The target is a dinitrogenase iron-molybdenum cofactor biosynthesis domain-containing protein from Methanococcus: MKLCITSTGNTLESTFEQRFGRCPYFIIYDTDSKEFDAIENTNGDSAHGAGIGSAQEVVSKNIDVVISGNMGPNAKQVLDGENIKVYKGTGSTVLENIELFEKNELSEITQAGKPHQGM

The starting design is a 78-residue minibinder: SPIVRRFRRGADALAAEYEKIKATKDKAEKMRMMEELYAKMDILDKKIEKVATEEDEELQEILQEIDIILDDADDLAQ

The two are predicted to dock like this:
């Protein structure tokens, strides 16, 4: 199974990043081999389309699961269209969130974040 | 915290501006307001990022709200 975890850095010990579209890195972790790759997210600097662009990149990597925070409706729709499950990370590091996921201790994000929750 | 309250108030004002943009009928005016919103959102995002840590739960929520609005707004810009 391939996990994608949003991260501030390029290692498993890096701090978990809650922002999906604007995270600095995606950590791609294979639960079978226990190996990982780090991919720099070039969409993070974009004023427009960061969420959709990041979701499209995740789709291109044959990901089964994303571990991140709340994301916008268009990004979520892209992931849903490819049957990619999204879980809300609660650990402070990438590795901690991987361990929590493998223990079934993370909650699935089934609905996109709503743009008006601050009111 | 006074700083967090200021950022929350700023984010809430921009969310309200976004609601006005969605209700705007004139396409040229809507697009002009959208460009201004994107610029203001970017400024607010950068200000928050300069002071926020991963432990600042409310600031992290505001950053995610900005992302959600920008993602939703991309449909209007298409």

The site consists mostly of target loops, around Arg19, Arg22, His48 and Pro115, together with the start of a helix at Pro73 to Ala75. The binder meets it mainly with helix 3, supported by helix 2.

All structures and outcomes here are computed rather than measured, so every verdict on binding is a prediction. Each design makes one change to the incumbent, the best design so far, and is compared with it.

## Design 1: Ile68Asn

What does Ile68Asn, in binder helix 3, do?

Result: It ranks worse, and Ile68 stays. The isoleucine nestles against target Met71, Gly72 and Gly113 to Pro115, whereas the asparagine variant cannot be placed reliably. A polar amide probably suits this snug patch less well than a hydrocarbon.

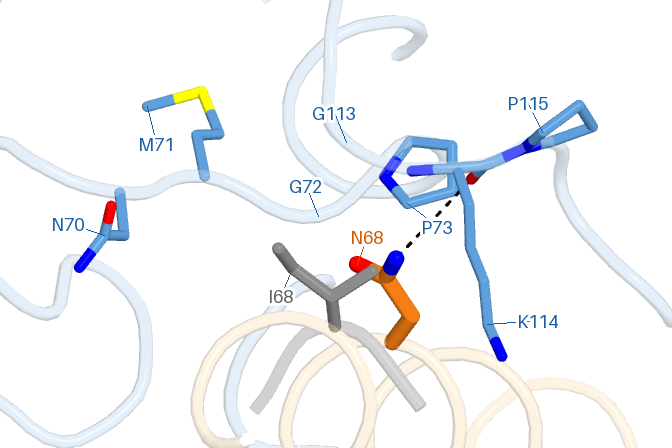
Ile68Asn, with the old side chain gray, the new one orange and target residues, including Met71, Gly72 and Pro115, blue. The close-ups each come from a single predicted structure, whose polar contacts are dashed; the discussion ignores those that don't recur across predictions.

## Design 2: Glu54His

How does Glu54His fare in the binder loop before helix 3?

Result: The design ranks better and becomes the incumbent. Glutamate rests against target Thr15; histidine keeps that contact, reaches Thr8 and hydrogen-bonds to Glu17. Removing a negative charge near Glu17 may also contribute.

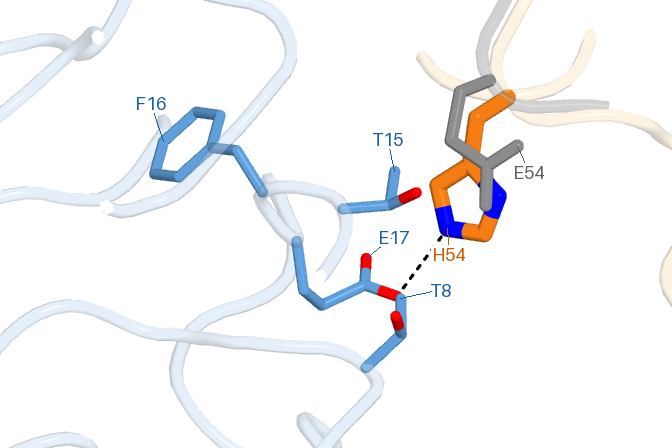
Glu54His beside target Thr8, Thr15 and Glu17.

## Design 3: Asp42Arg

Does reversing a charge in helix 2, with Asp42Arg, matter?

Result: It ranks about the same and is not kept. Aspartate has no steady target partner, and arginine only grazes target Ala47. Meanwhile, binder Asp67 and Asp74 lose their packing against target Arg22 and His48, respectively.

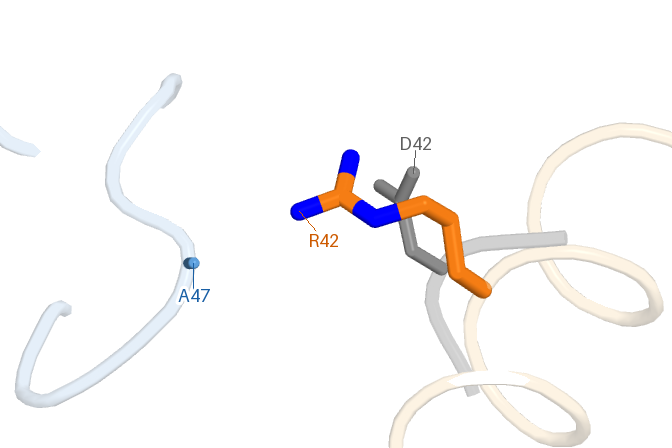
Asp42Arg near target Ala47.

## Design 4: Gln64Trp

What follows from Gln64Trp in helix 3?

Result: This change is expected to hurt greatly, so the incumbent stands. Glutamine hydrogen-bonds to target Gln18 and the backbone of Asn70; with tryptophan, no dependable arrangement emerges. The large ring probably cannot fit while supplying those bonds.

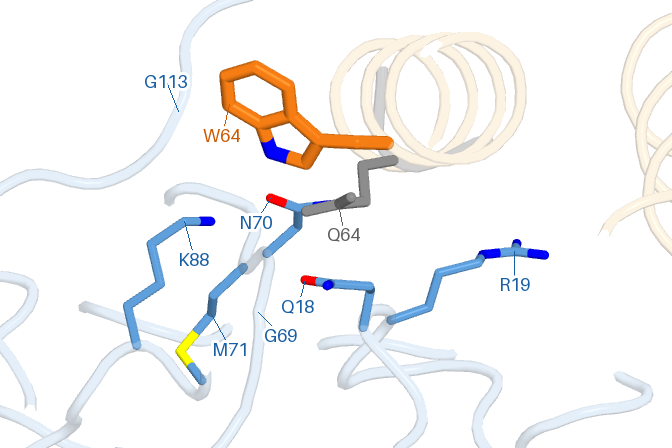
Gln64Trp among target Gln18, Arg19 and Asn70.

## Design 5: Asp71Asn

Where does Asp71Asn, an acid-to-amide change in helix 3, rank?

Result: Far worse than the incumbent, and it is dropped. Aspartate lies against target Gly72 and Asn74 and hydrogen-bonds to the backbone of Asn74 and Ala75, while the variant's placement is uncertain. The first turn of a helix exposes backbone NH groups, which likely favor a charged carboxylate over a neutral amide.

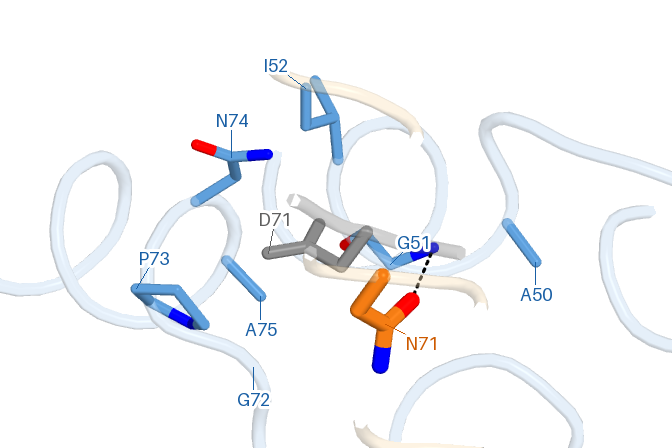
Asp71Asn with target Gly72, Asn74 and Ala75.

## Design 6: Asp71Val

And a nonpolar side chain at that position, Asp71Val?

Result: It too ranks far worse, leaving Asp71 in place. No trustworthy complex is modelled. Valine's side chain cannot accept hydrogen bonds from the target backbone, which fits the idea that this spot needs a carboxylate.

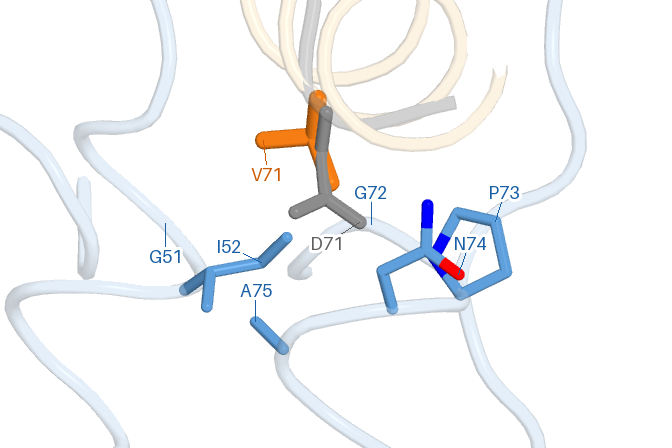
Asp71Val, laid onto the earlier design's pose, near target Gly72, Asn74 and Ala75.

## Design 7: Ile68Asn

With binder His54 now present, how does Ile68Asn compare?

Result: The design ranks far worse, and Ile68 is retained. Isoleucine's packing between the target's Gly72 and Pro115 loops again gives way to an uncertain placement. The added contacts at His54 apparently cannot compensate.

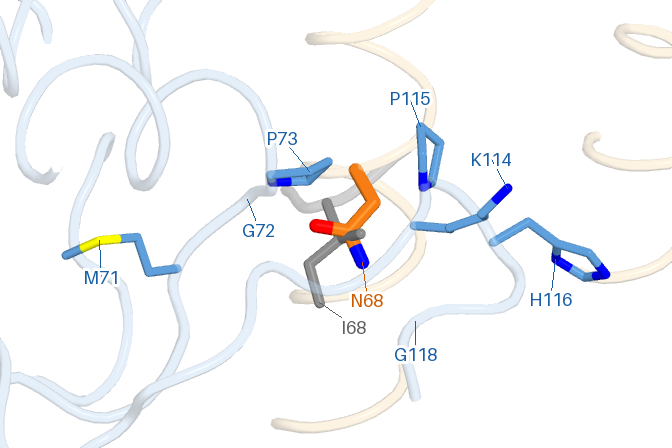
Ile68Asn beside target Met71, Gly72, Lys114 and Pro115.

## Design 8: Leu70Glu

What happens when Leu70Glu adds an acid to helix 3?

Result: The change is expected to help and is carried forward. Leucine merely brushes target Arg22, whereas glutamate forms a salt bridge with it, the likely source of the gain. Elsewhere, binder Tyr18 gains packing against target Pro115, binder Asp67 loses its salt bridge and packing with Arg22, and binder Asp75 loses its hydrogen bond to target Asn74.

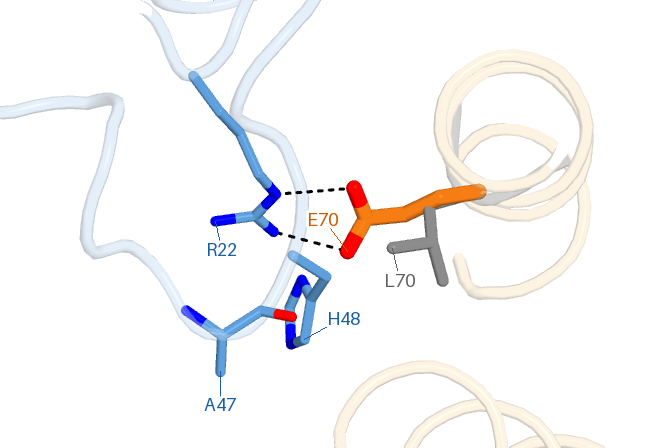
Leu70Glu with target Arg22, Ala47 and His48.

## Design 9: Gln64Asn

Gln64Asn shortens a helix 3 amide by one carbon, with what effect?

Result: It ranks far worse, so Gln64 remains. Asparagine keeps the hydrogen bond to the backbone of target Asn70 but loses the one to Gln18. Together with the tryptophan result, this suggests that glutamine has the reach and shape to link both.

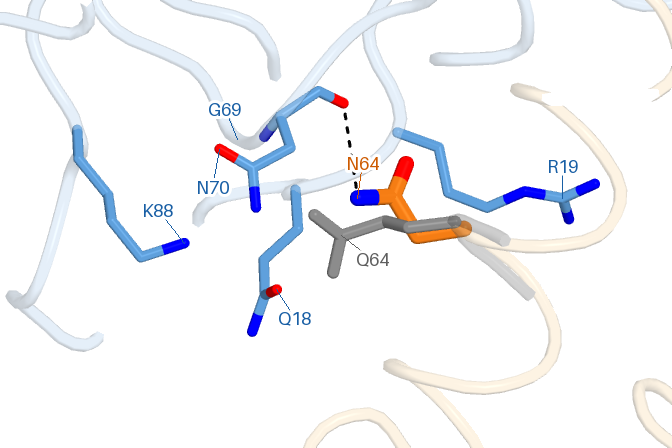
Gln64Asn near target Gln18, Gly69 and Asn70.

## Design 10: Asp75Gly

What if Asp75Gly removes a side chain near the end of helix 3?

Result: This design ranks better and takes over as incumbent. Both residues only skim target Asn74, so the contacts do not explain the gain.

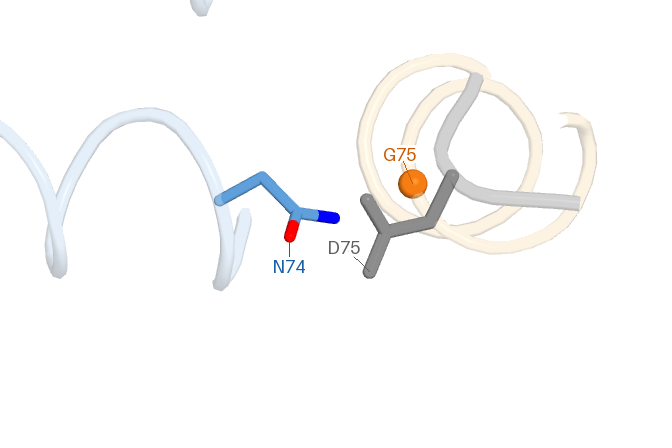
Asp75Gly beside target Asn74.

## Design 11: Ala15Ser

Does Ala15Ser, adding a hydroxyl in helix 1, move the ranking?

Result: It is expected to make little difference, and Ala15 stays. Alanine sits against target His116, while serine makes only glancing contact with Pro115, His116 and Gln117 and gains no hydrogen bond to them.

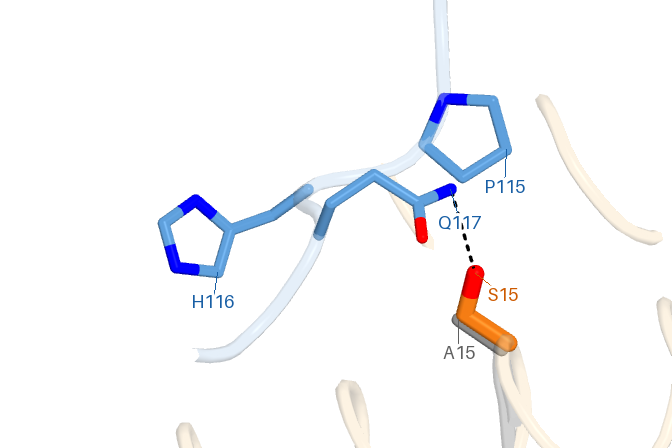
Ala15Ser with target Pro115, His116 and Gln117.

## Design 12: Asp12Gly

How about Asp12Gly, also in helix 1?

Result: The ranking is about level, and the incumbent holds. Aspartate scarcely reaches target His116 and Met119, and glycine still grazes His116, so there is probably little to lose.

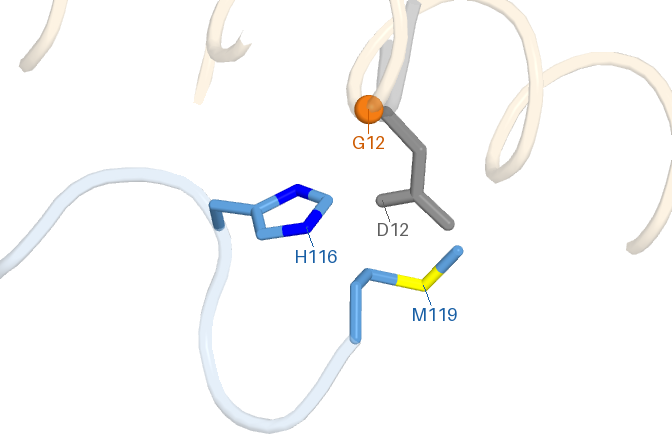
Asp12Gly near target His116 and Met119.

## Design 13: Gly75Thr

What does Gly75Thr bring to the end of helix 3?

Result: It is expected to hurt, so Gly75 is kept. Threonine hydrogen-bonds to target Asn74, which glycine hardly touches, so the contacts alone do not account for the loss. Since aspartate also trails glycine, a side chain here may cost more in local fit than it returns.

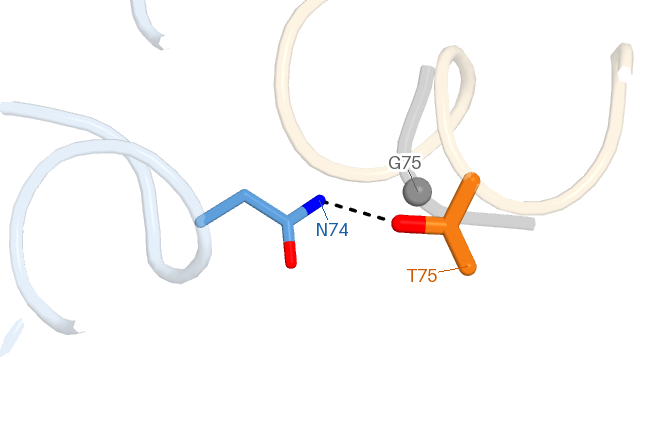
Gly75Thr next to target Asn74.

## Design 14: Gln60Met

Where does Gln60Met, early in helix 3, land?

Result: Roughly even with the incumbent, and it is not adopted. Glutamine lightly touches target Glu17, Gln18 and Arg19, and methionine settles against the latter two. Nonpolar packing on such a polar surface may be worth little.

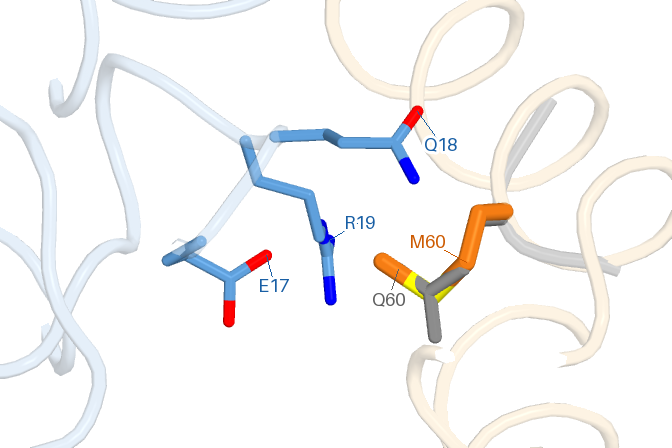
Gln60Met with target Glu17, Gln18 and Arg19.

## Design 15: Asp42Arg

How does Asp42Arg fare in a binder that now carries Glu70 and Gly75?

Result: It ranks better and joins the incumbent. Where aspartate has no lasting contact, arginine packs against target Arg22 and Ala47 and hydrogen-bonds to the Ala47 backbone, despite sharing Arg22's positive charge. Binder Glu70 gains packing against target His48 and hydrogen bonds to the backbone of Gly49 and Ala50, while binder Ile68 loses contact with target Met71.

The same change is neutral in design 3. Plausibly, Glu70 now offsets the repulsion between the arginines, although no design separates its role from that of Gly75.

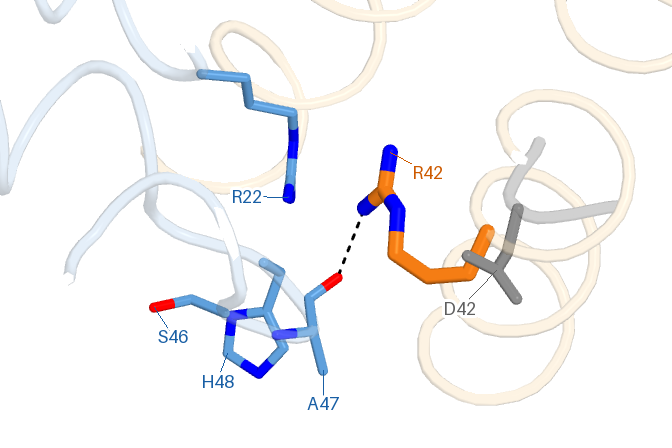
Asp42Arg among target Arg22, Ser46, Ala47 and His48.

## Design 16: Met41Leu

Does Met41Leu, next door in helix 2, have an effect?

Result: The design ranks much the same, and Met41 stays. Neither residue steadily contacts the target. Binder Arg42 loses its hydrogen bond to target Ala47 and comes near the like charge of Arg19, with no clear cost.

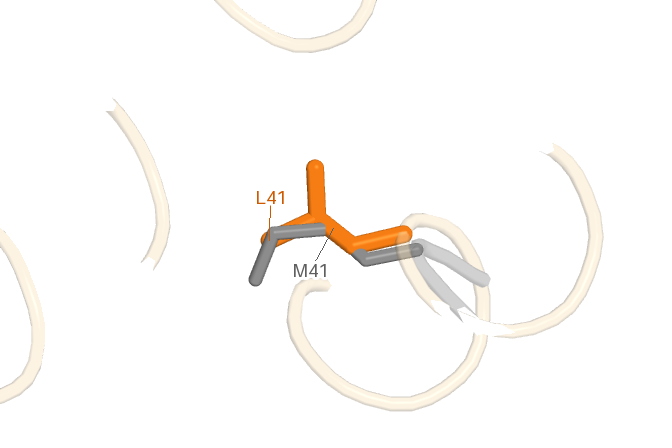
Met41Leu, with no target residue close enough to be drawn.

## Design 17: Arg42Phe

What comes of Arg42Phe, which puts an aromatic ring in helix 2?

Result: It ranks worse, and Arg42 is retained. Phenylalanine holds none of arginine's contacts with target Arg22 and Ala47. Binder Glu70 also loses its grip on target His48 to Ala50, although binder Asp74 gains packing against His48. This suggests that arginine helps position Glu70 in a way that bulk alone cannot.

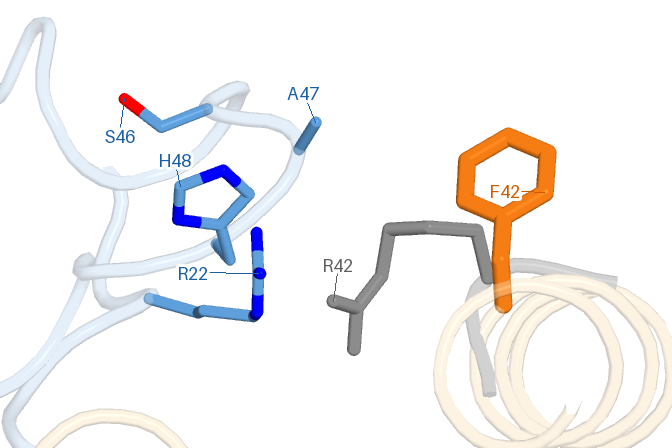
Arg42Phe near target Arg22, Ala47 and His48.

## What the target wants

The best design carries Asp42Arg + Glu54His + Leu70Glu + Asp75Gly, ranks far better than the start and has a confidently predicted interface: SPIVRRFRRGADALAAEYEKIKATKDKAEKMRMMEELYAKMRILDKKIEKVATHEDEELQEILQEIDIIEDDADGLAQ

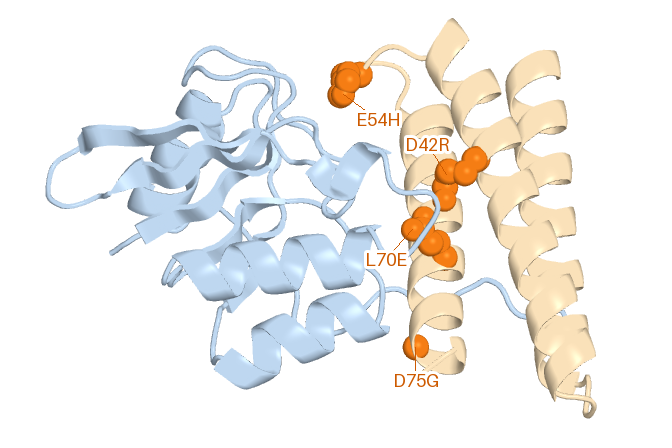
The final complex, with the target pale blue, the binder pale orange and the side chains that differ from the start as orange spheres.

The predictions favor a binder anchored by helix 3. It needs glutamine at 64 to link target Gln18 and Asn70, a hydrophobic side chain like isoleucine at 68 against target Gly72 and Pro115, and aspartate at 71 to cap the target helix at Asn74 and Ala75.

Around that core, they favor acids at binder positions 45, 49, 67 and 70 facing the target's Arg19 and Arg22 patch, histidine at 54 beside target Glu17, and glycine at 75. Arginine at 42 is favored once Glu70 and Gly75 are present.

They argue against a shorter or much bulkier side chain at binder position 64, a polar amide at 68, loss of the charge at 71, phenylalanine at 42 and threonine at 75. As positions 60 and 75 show, an extra contact does not by itself improve predicted binding.